The starting design is a 79-residue minibinder of two helices, rich in lysine, with no settled position on its target, a TetR family transcriptional regulator from Segatella oris. All structures and binding outcomes here come from prediction, not from measurement.

Target sequence: MDGRLSSYRIEPNKIDKLRFSIQSQKDLLRETLKIIFLYKEELKLLLFESKGTSVEFFRENFIEEQVAISKEYIDQMQKVYPQIQTKVSSLFFRISSSTWVTIVGEIVSNPEIRKEEAKQVLSEYIRYNTAGWRELINQ

Starting binder sequence: MASKKDKKKKNKKKDKKNKKIAEAFFGFMPKQFLKVFLKLLKKYLKDNDDDDKKSKSIKRLIKAVERFDKKFEKEFDKV

Modelled complex:
Amino acid sequence: MDGRLSSYRIEPNKIDKLRFSIQSQKDLLRETLKIIFLYKEELKLLLFESKGTSVEFFRENFIEEQVAISKEYIDQMQKVYPQIQTKVSSLFFRISSSTWVTIVGEIVSNPEIRKEEAKQVLSEYIRYNTAGWRELINQ
Amino acid sequence: MASKKDKKKKNKKKDKKNKKIAEAFFGFMPKQFLKVFLKLLKKYLKDNDDDDKKSKSIKRLIKAVERFDKKFEKEFDKV
């Protein structure tokens, strides 16, 4: 457990240099959509049809690990930027971390959702999520 | 009471700093999704290590995600 979490550690001297360019963000969205649609059945199996397998709790494990990593990341960011707000509730971190999985789940479980619609939804979420977190840390 | 120009200048500087912080925060977050995703996919293969069609599909998914992660790992280091 402890050795696995060490691989997600953020070095403080790299925090100011960690950013995506606008083009890299567009490429990230494009590649994410490609993976979702190429491996739609595998993702559906992992998220909804895994009962009785070694990955029965895939969704829950993913969310729990994302929460742990997100809390560590915010702690590290606060050390570099002490003005970052840390009063966000633990429950909100879990809900926020689960939203990506929920969006992917909707896309892979609804065969009528086409790639263009999925792109629109993910783009809307990215804008919404970025603005929301900017508001939360601006307090 | 501060002048409108001073308040506007202070707010603009604060907003620019907060945008840079937000970009650093969420620019990193997608990479963390990929690492957790890869970890769980590899656990699936370890527990279901056979040559059936599903295992081969998951192996291809892992390679695609690893290639994607390496591509954007370079983008992080360029910053």

The first mutant carries F26L and F37Y in the binder's first helix, where neither phenylalanine has a known partner. Computed binding goes down, and the starting design remains the current lead. The mutant also lacks a defined placement, so contacts offer no explanation.

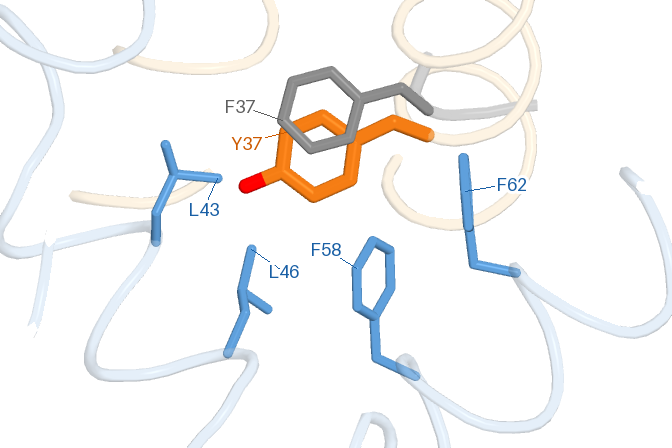
F37Y, with the old side chain gray, the new one orange and target Leu43, Leu46, Phe58 and Phe62 blue. Dashes in these pictures mark polar contacts in a single prediction; the text counts only contacts that most of the models share.

F72Y, E75L and V79M alter the binder's far end, again at residues without established contacts. Computed binding stays about level, and the edits are dropped. Tyr72, Leu75 and Met79 now lie against the target's Leu28, Asp27 and Arg19, respectively, but finding a position brings no evident advantage.

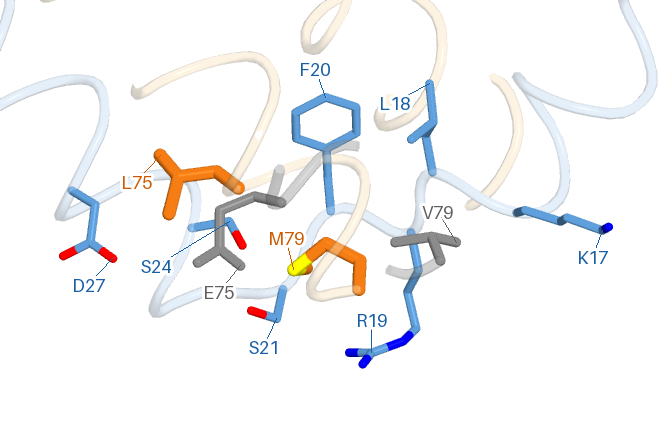
V79M and E75L, with target Arg19, Phe20, Ser24 and Asp27.

F25Y and Q32S change two first-helix residues, also without known partners. This mutant is predicted to bind more tightly and becomes the current lead. Tyr25 rests against the target's Tyr73 and Trp133, while Ser32 hydrogen-bonds to target Gln66 beside Ile69. A ring among aromatics and a short polar side chain plausibly fix the helix in place, though their contributions cannot be separated.

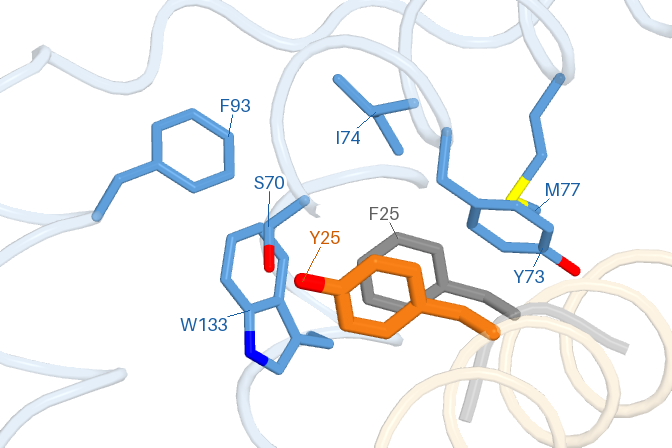
F25Y, with target Tyr73, Ile74, Phe93 and Trp133.

Next come I21L and V79N. Binder Ile21 sits among the target's Met77, Tyr81, Ile84 and Ile137, and Val79, in the tail, meets target Lys17, Leu18 and Arg19. Predicted binding is essentially unchanged, so neither edit is kept. Leu21 retains its partners except Ile137, and Asn79 only grazes Lys17 and Arg19. The hydrophobic patch seems to accept either isomer.

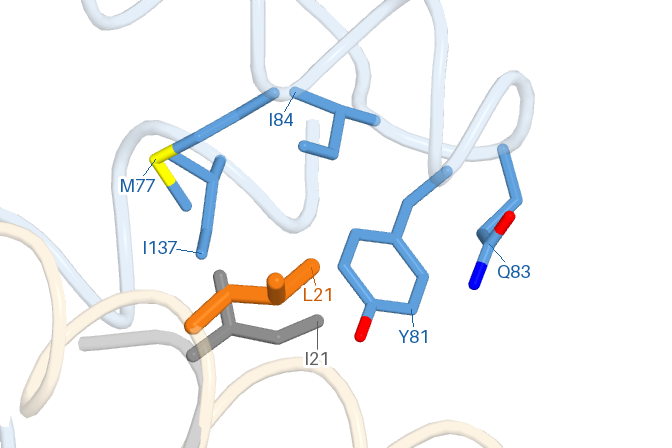
I21L, with target Met77, Tyr81, Ile84 and Ile137.

A64D, F72I and F76L lie in the second helix. Ala64 touches the target's Tyr39, Phe72 its Phe20 and Leu28, and Phe76 its Leu18. Computed binding goes up, and all three edits are carried forward. Asp64 adds a hydrogen bond to Tyr39, whose hydroxyl suits a carboxylate, while Ile72 and Leu76 keep Leu28 and Leu18. Binder Glu75 also leaves the like-charged target Asp27, and binder Lys31 gains a backbone hydrogen bond with target Tyr8. Any of these may contribute.

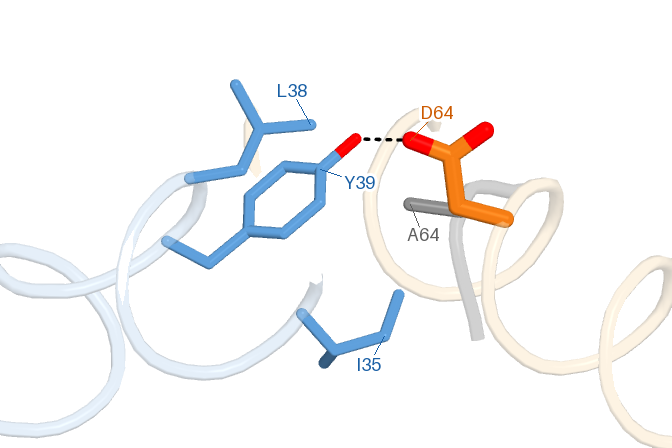
A64D, with target Ile35, Leu38 and Tyr39.

Another mutant combines N18R, K31R, E73D and L76G. Asn18 contacts target Ile137, Lys31 lies along target Ser7 and Tyr8, Glu73 hydrogen-bonds to that serine, and Leu76 touches target Leu18. It is expected to bind about as well as the current lead, which stays. Arg18 hydrogen-bonds to target Asn138 and Arg31 moves to Leu18, but Asp73 has no lasting partner and Gly76 hardly reaches the target. Gains and losses may cancel.

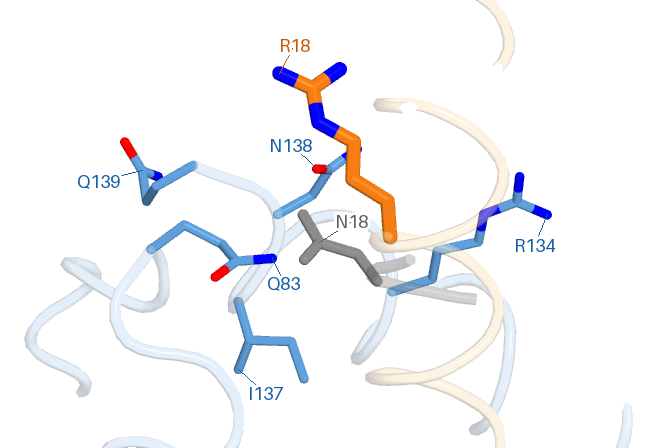
N18R, with target Arg134, Ile137 and Asn138.

L40Y, L41M, S57V and D64T span both helices. Leu40 lies against the target's Phe58, Asn61 and Phe62, and Leu41 brushes its Leu46; Ser57 and Asp64 hydrogen-bond to target Glu42 and Tyr39. Computed binding falls sharply, and the mutant is set aside. It has no reliable placement. Valine cannot make the serine's hydrogen bond, threonine lacks the aspartate's charge, and tyrosine may crowd position 40, but no single cause is isolated.

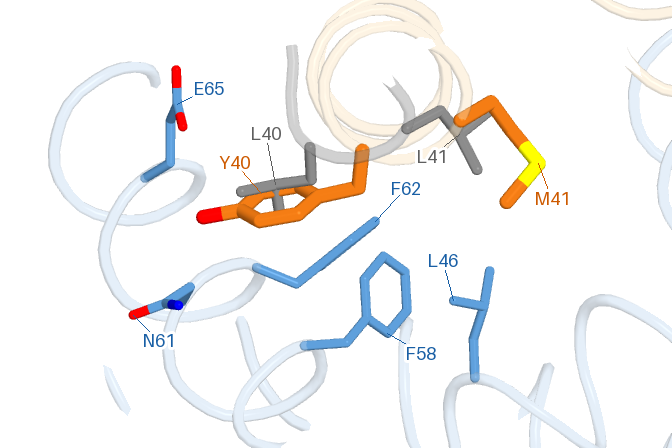
L40Y and L41M, with target Leu46, Phe58, Asn61 and Phe62.

D15Q, F26Y and V36F return to the first helix. Asp15 skims target Arg134, Phe26 leans on target Trp133, and Val36 fits against target Phe62, Glu65 and Ile69. The result is expected to be a weaker binder and is discarded. Gln15 grazes target Asn138, Tyr26 shifts to target Gln25 and Ile126, and Phe36 trades Ile69 for target Asn61. Binder Lys39 loses its salt bridge with Glu65, and the Lys31 backbone bond disappears. The bulkier residue at 36 may displace the helix.

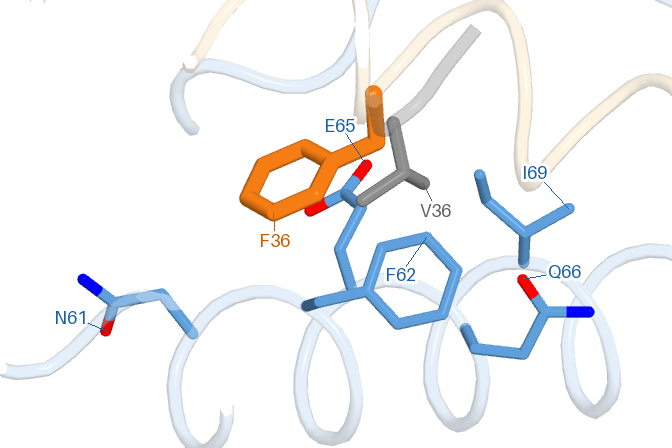
V36F, with target Asn61, Phe62, Glu65 and Ile69.

F37Y is then tried with D47S and S57P. Phe37 nestles against target Leu43 and Phe58, Asp47 touches target Ser54, and Ser57 bonds to target Glu42. This mutant is predicted to bind far more weakly, leaving the current lead in place. Its position on the target becomes uncertain. A hydroxyl may suit the nonpolar site at 37 poorly, and proline both removes the serine's bond and tends to disrupt helices. Both mutants with Tyr37 fare badly, as do both lacking Ser57, though always with other edits present.

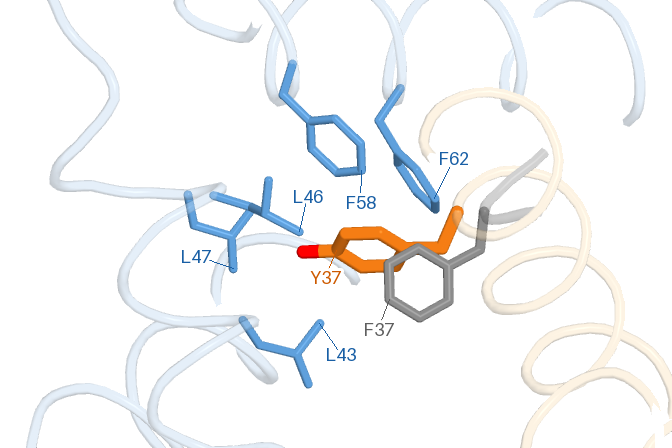
F37Y, with target Leu43, Leu46, Leu47, Phe58 and Phe62.

K17M and Y44D sit far apart on the first helix, where Lys17 just reaches target Gln83 and Tyr44 covers target Val55. Computed binding drops steeply, and neither edit survives. No dependable arrangement of the complex remains. Putting a short acid in place of a ring on a hydrophobic residue is the likelier cause, although K17M may share in it.

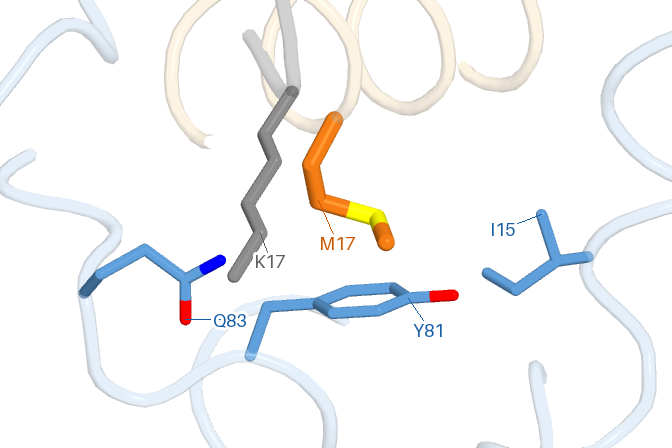
K17M, with target Ile15, Tyr81 and Gln83.

The next edits are K35H, L40P and D47P. Lys35 lies on target Tyr8 and shares a backbone hydrogen bond with it, Leu40 meets target Phe58, Asn61 and Phe62, and Asp47 meets target Ser54. Weaker binding is predicted, so the current lead holds. His35 keeps Tyr8 without the bond, Pro40 gives up Phe62, and Pro47 makes no lasting contact. The binder's Ser32 hydrogen bond and Lys39 salt bridge also vanish, suggesting that the prolines distort the helix.

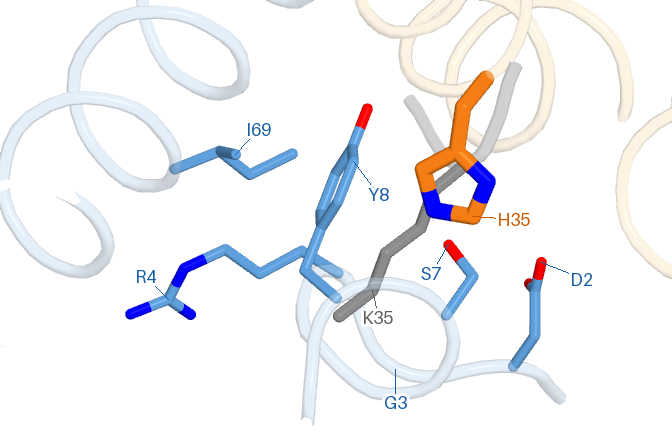
K35H, with target Ser7, Tyr8 and Ile69.

K8N, M29Q, F33L and L40Q follow. Lys8 has no regular partner, Met29 brushes target Gln66 and Trp100, Phe33 contacts both of these and target Phe62, and Leu40 lies as before. The mutant is expected to be a stronger binder and takes over as the current lead. The contacts do not explain why: Asn8 and Gln29 have no steady partners, Leu33 loses Trp100, and Gln40 loses Phe62.

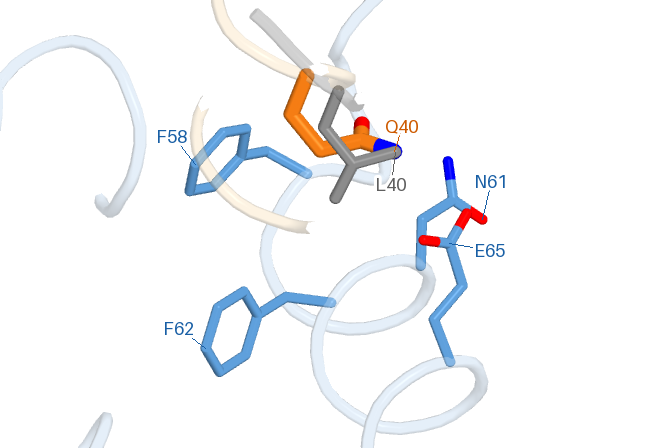
L40Q, with target Phe58, Asn61, Phe62 and Glu65.

I21L and K31R reappear, together with F26T. Ile21 occupies its patch around target Met77 and Tyr81, Phe26 now only grazes target Asn129, and Lys31 has no consistent contact. Computed binding rises, and these edits are retained. Leu21 again loses target Ile137, Thr26 lightly touches target Thr130, and Arg31 stays free. The gains lie nearby: binder Gln29 hydrogen-bonds to Asn129, Leu33 forms a backbone bond with target Gln66, and Phe28 reaches target Ile69. Removing the ring at 26 may let the helix settle, since the other two edits earlier appeared in neutral mutants.

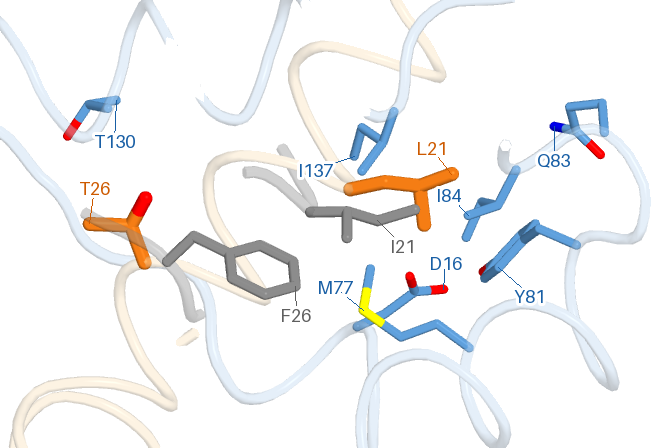
I21L and F26T, with target Met77, Tyr81, Ile84 and Thr130.

K10L and P30V replace a lysine with no stable contact and a mid-helix proline touching target Phe20 and Leu28. Tighter binding is predicted, making this the current lead. Leu10 remains unengaged, while Val30 contacts Phe20 and target Trp100. Binder Thr26, Gln29 and Lys14 gain hydrogen bonds to target Asn129, Ser96 and Asn138, respectively. Valine restores the backbone NH that proline lacks, so a more regular helix may align these polar groups.

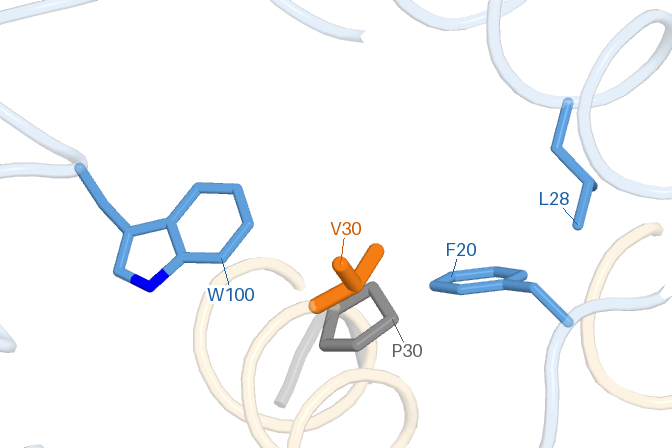
P30V, with target Phe20, Leu28 and Trp100.

K14E, D47K, F68L and V79N are made together. Lys14 hydrogen-bonds to target Asn138 and the backbone of Gln139, Asp47 is now free, Phe68 spans target Leu28, Glu31, Thr32 and Ile35, and Val79 touches target Asp16. Computed binding goes up, and the mutant becomes the current lead. Glu14 and Lys47 have no steady partners, and Leu68 keeps only Thr32 and Ile35. Asn79, however, hydrogen-bonds to the target backbone at Asp16 and Arg19, and binder Asp15 gains a backbone bond with target Arg134. These bonds may outweigh the losses, though V79N brought no gain in its earlier setting.

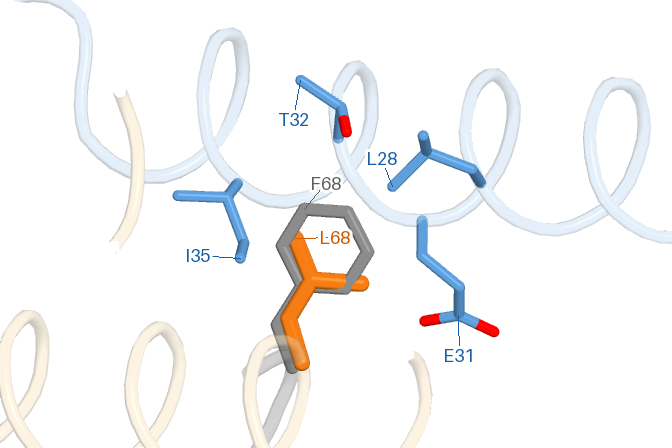
F68L, with target Leu28, Glu31, Thr32 and Ile35.

A22P, E23Q, A24G and R31Q cluster in the first helix. Ala22 sits against target Thr130 and Arg134, Glu23 forms a salt bridge with target Arg19, Ala24 touches target Ile15, and Arg31 skims target Arg9, Ile10, Lys17 and Leu18. The mutant is predicted to bind more weakly and is not kept. Pro22 shifts to target Ile84, Gln23 leaves Arg19 for Arg134, and Gly24 and Gln31 make only glancing contacts. Binder Asp15 and Asn18 lose their hydrogen bonds. Proline and glycine probably unsettle the helix, while glutamine gives up the charge pairing.

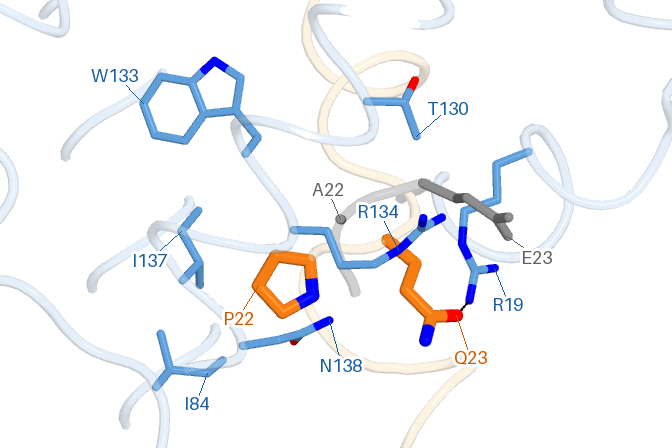
A22P and E23Q, with target Arg19, Ile84, Thr130 and Arg134.

The best design overall is the lead that gained K14E, D47K, F68L and V79N. It is predicted to bind far more tightly than the starting design, with a confidently modelled interface.

Final binder sequence: MASKKDKNKLNKKEDKKNKKLAEAYTGFQVRSLLKVFLKQLKKYLKKNDDDDKKSKSIKRLIKDVERLDKKIEKELDKN

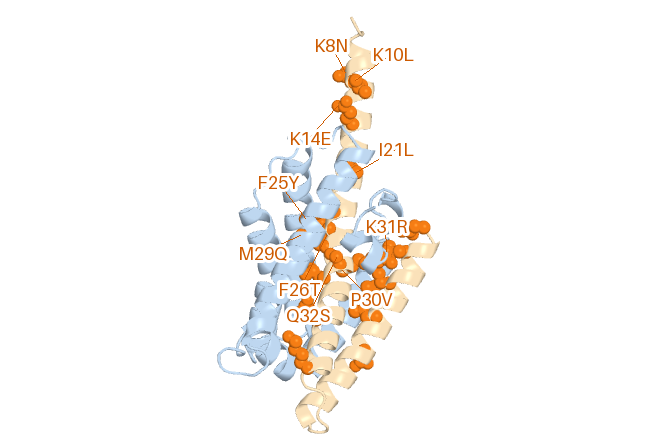
The final complex, with the target pale blue, the binder pale orange and side chains that differ from the start as orange spheres.

For this target, the predictions favor a regular first helix with a largely hydrophobic face, though grouped edits leave individual contributions uncertain. Binder position 21 takes a branched aliphatic residue against target Tyr81 and Ile84, and position 25 a tyrosine against target Tyr73 and Trp133. Phe28 lies by target Ile69, while Val30, Leu33, Val36 and Phe37 cover the surface formed by target Trp100, Phe62, Phe58 and Leu43. Tyr44 covers target Val55. On the second helix, aliphatic residues suffice at 68, 72 and 76, facing target Ile35, Leu28 and Leu18.

The favored polar residues each have a matching partner: binder Thr26 and Gln29 near target Asn129, Ser32 at target Gln66, Glu23 at target Arg19, Ser57 at target Glu42, Asp64 at target Tyr39, and Asn79 on the target's backbone. The predictions argue against proline or glycine in the contacting stretch of the first helix, larger rings at 36 or 40, a hydroxyl on the ring at 37, an acid at 44, and loss of the serine at 57.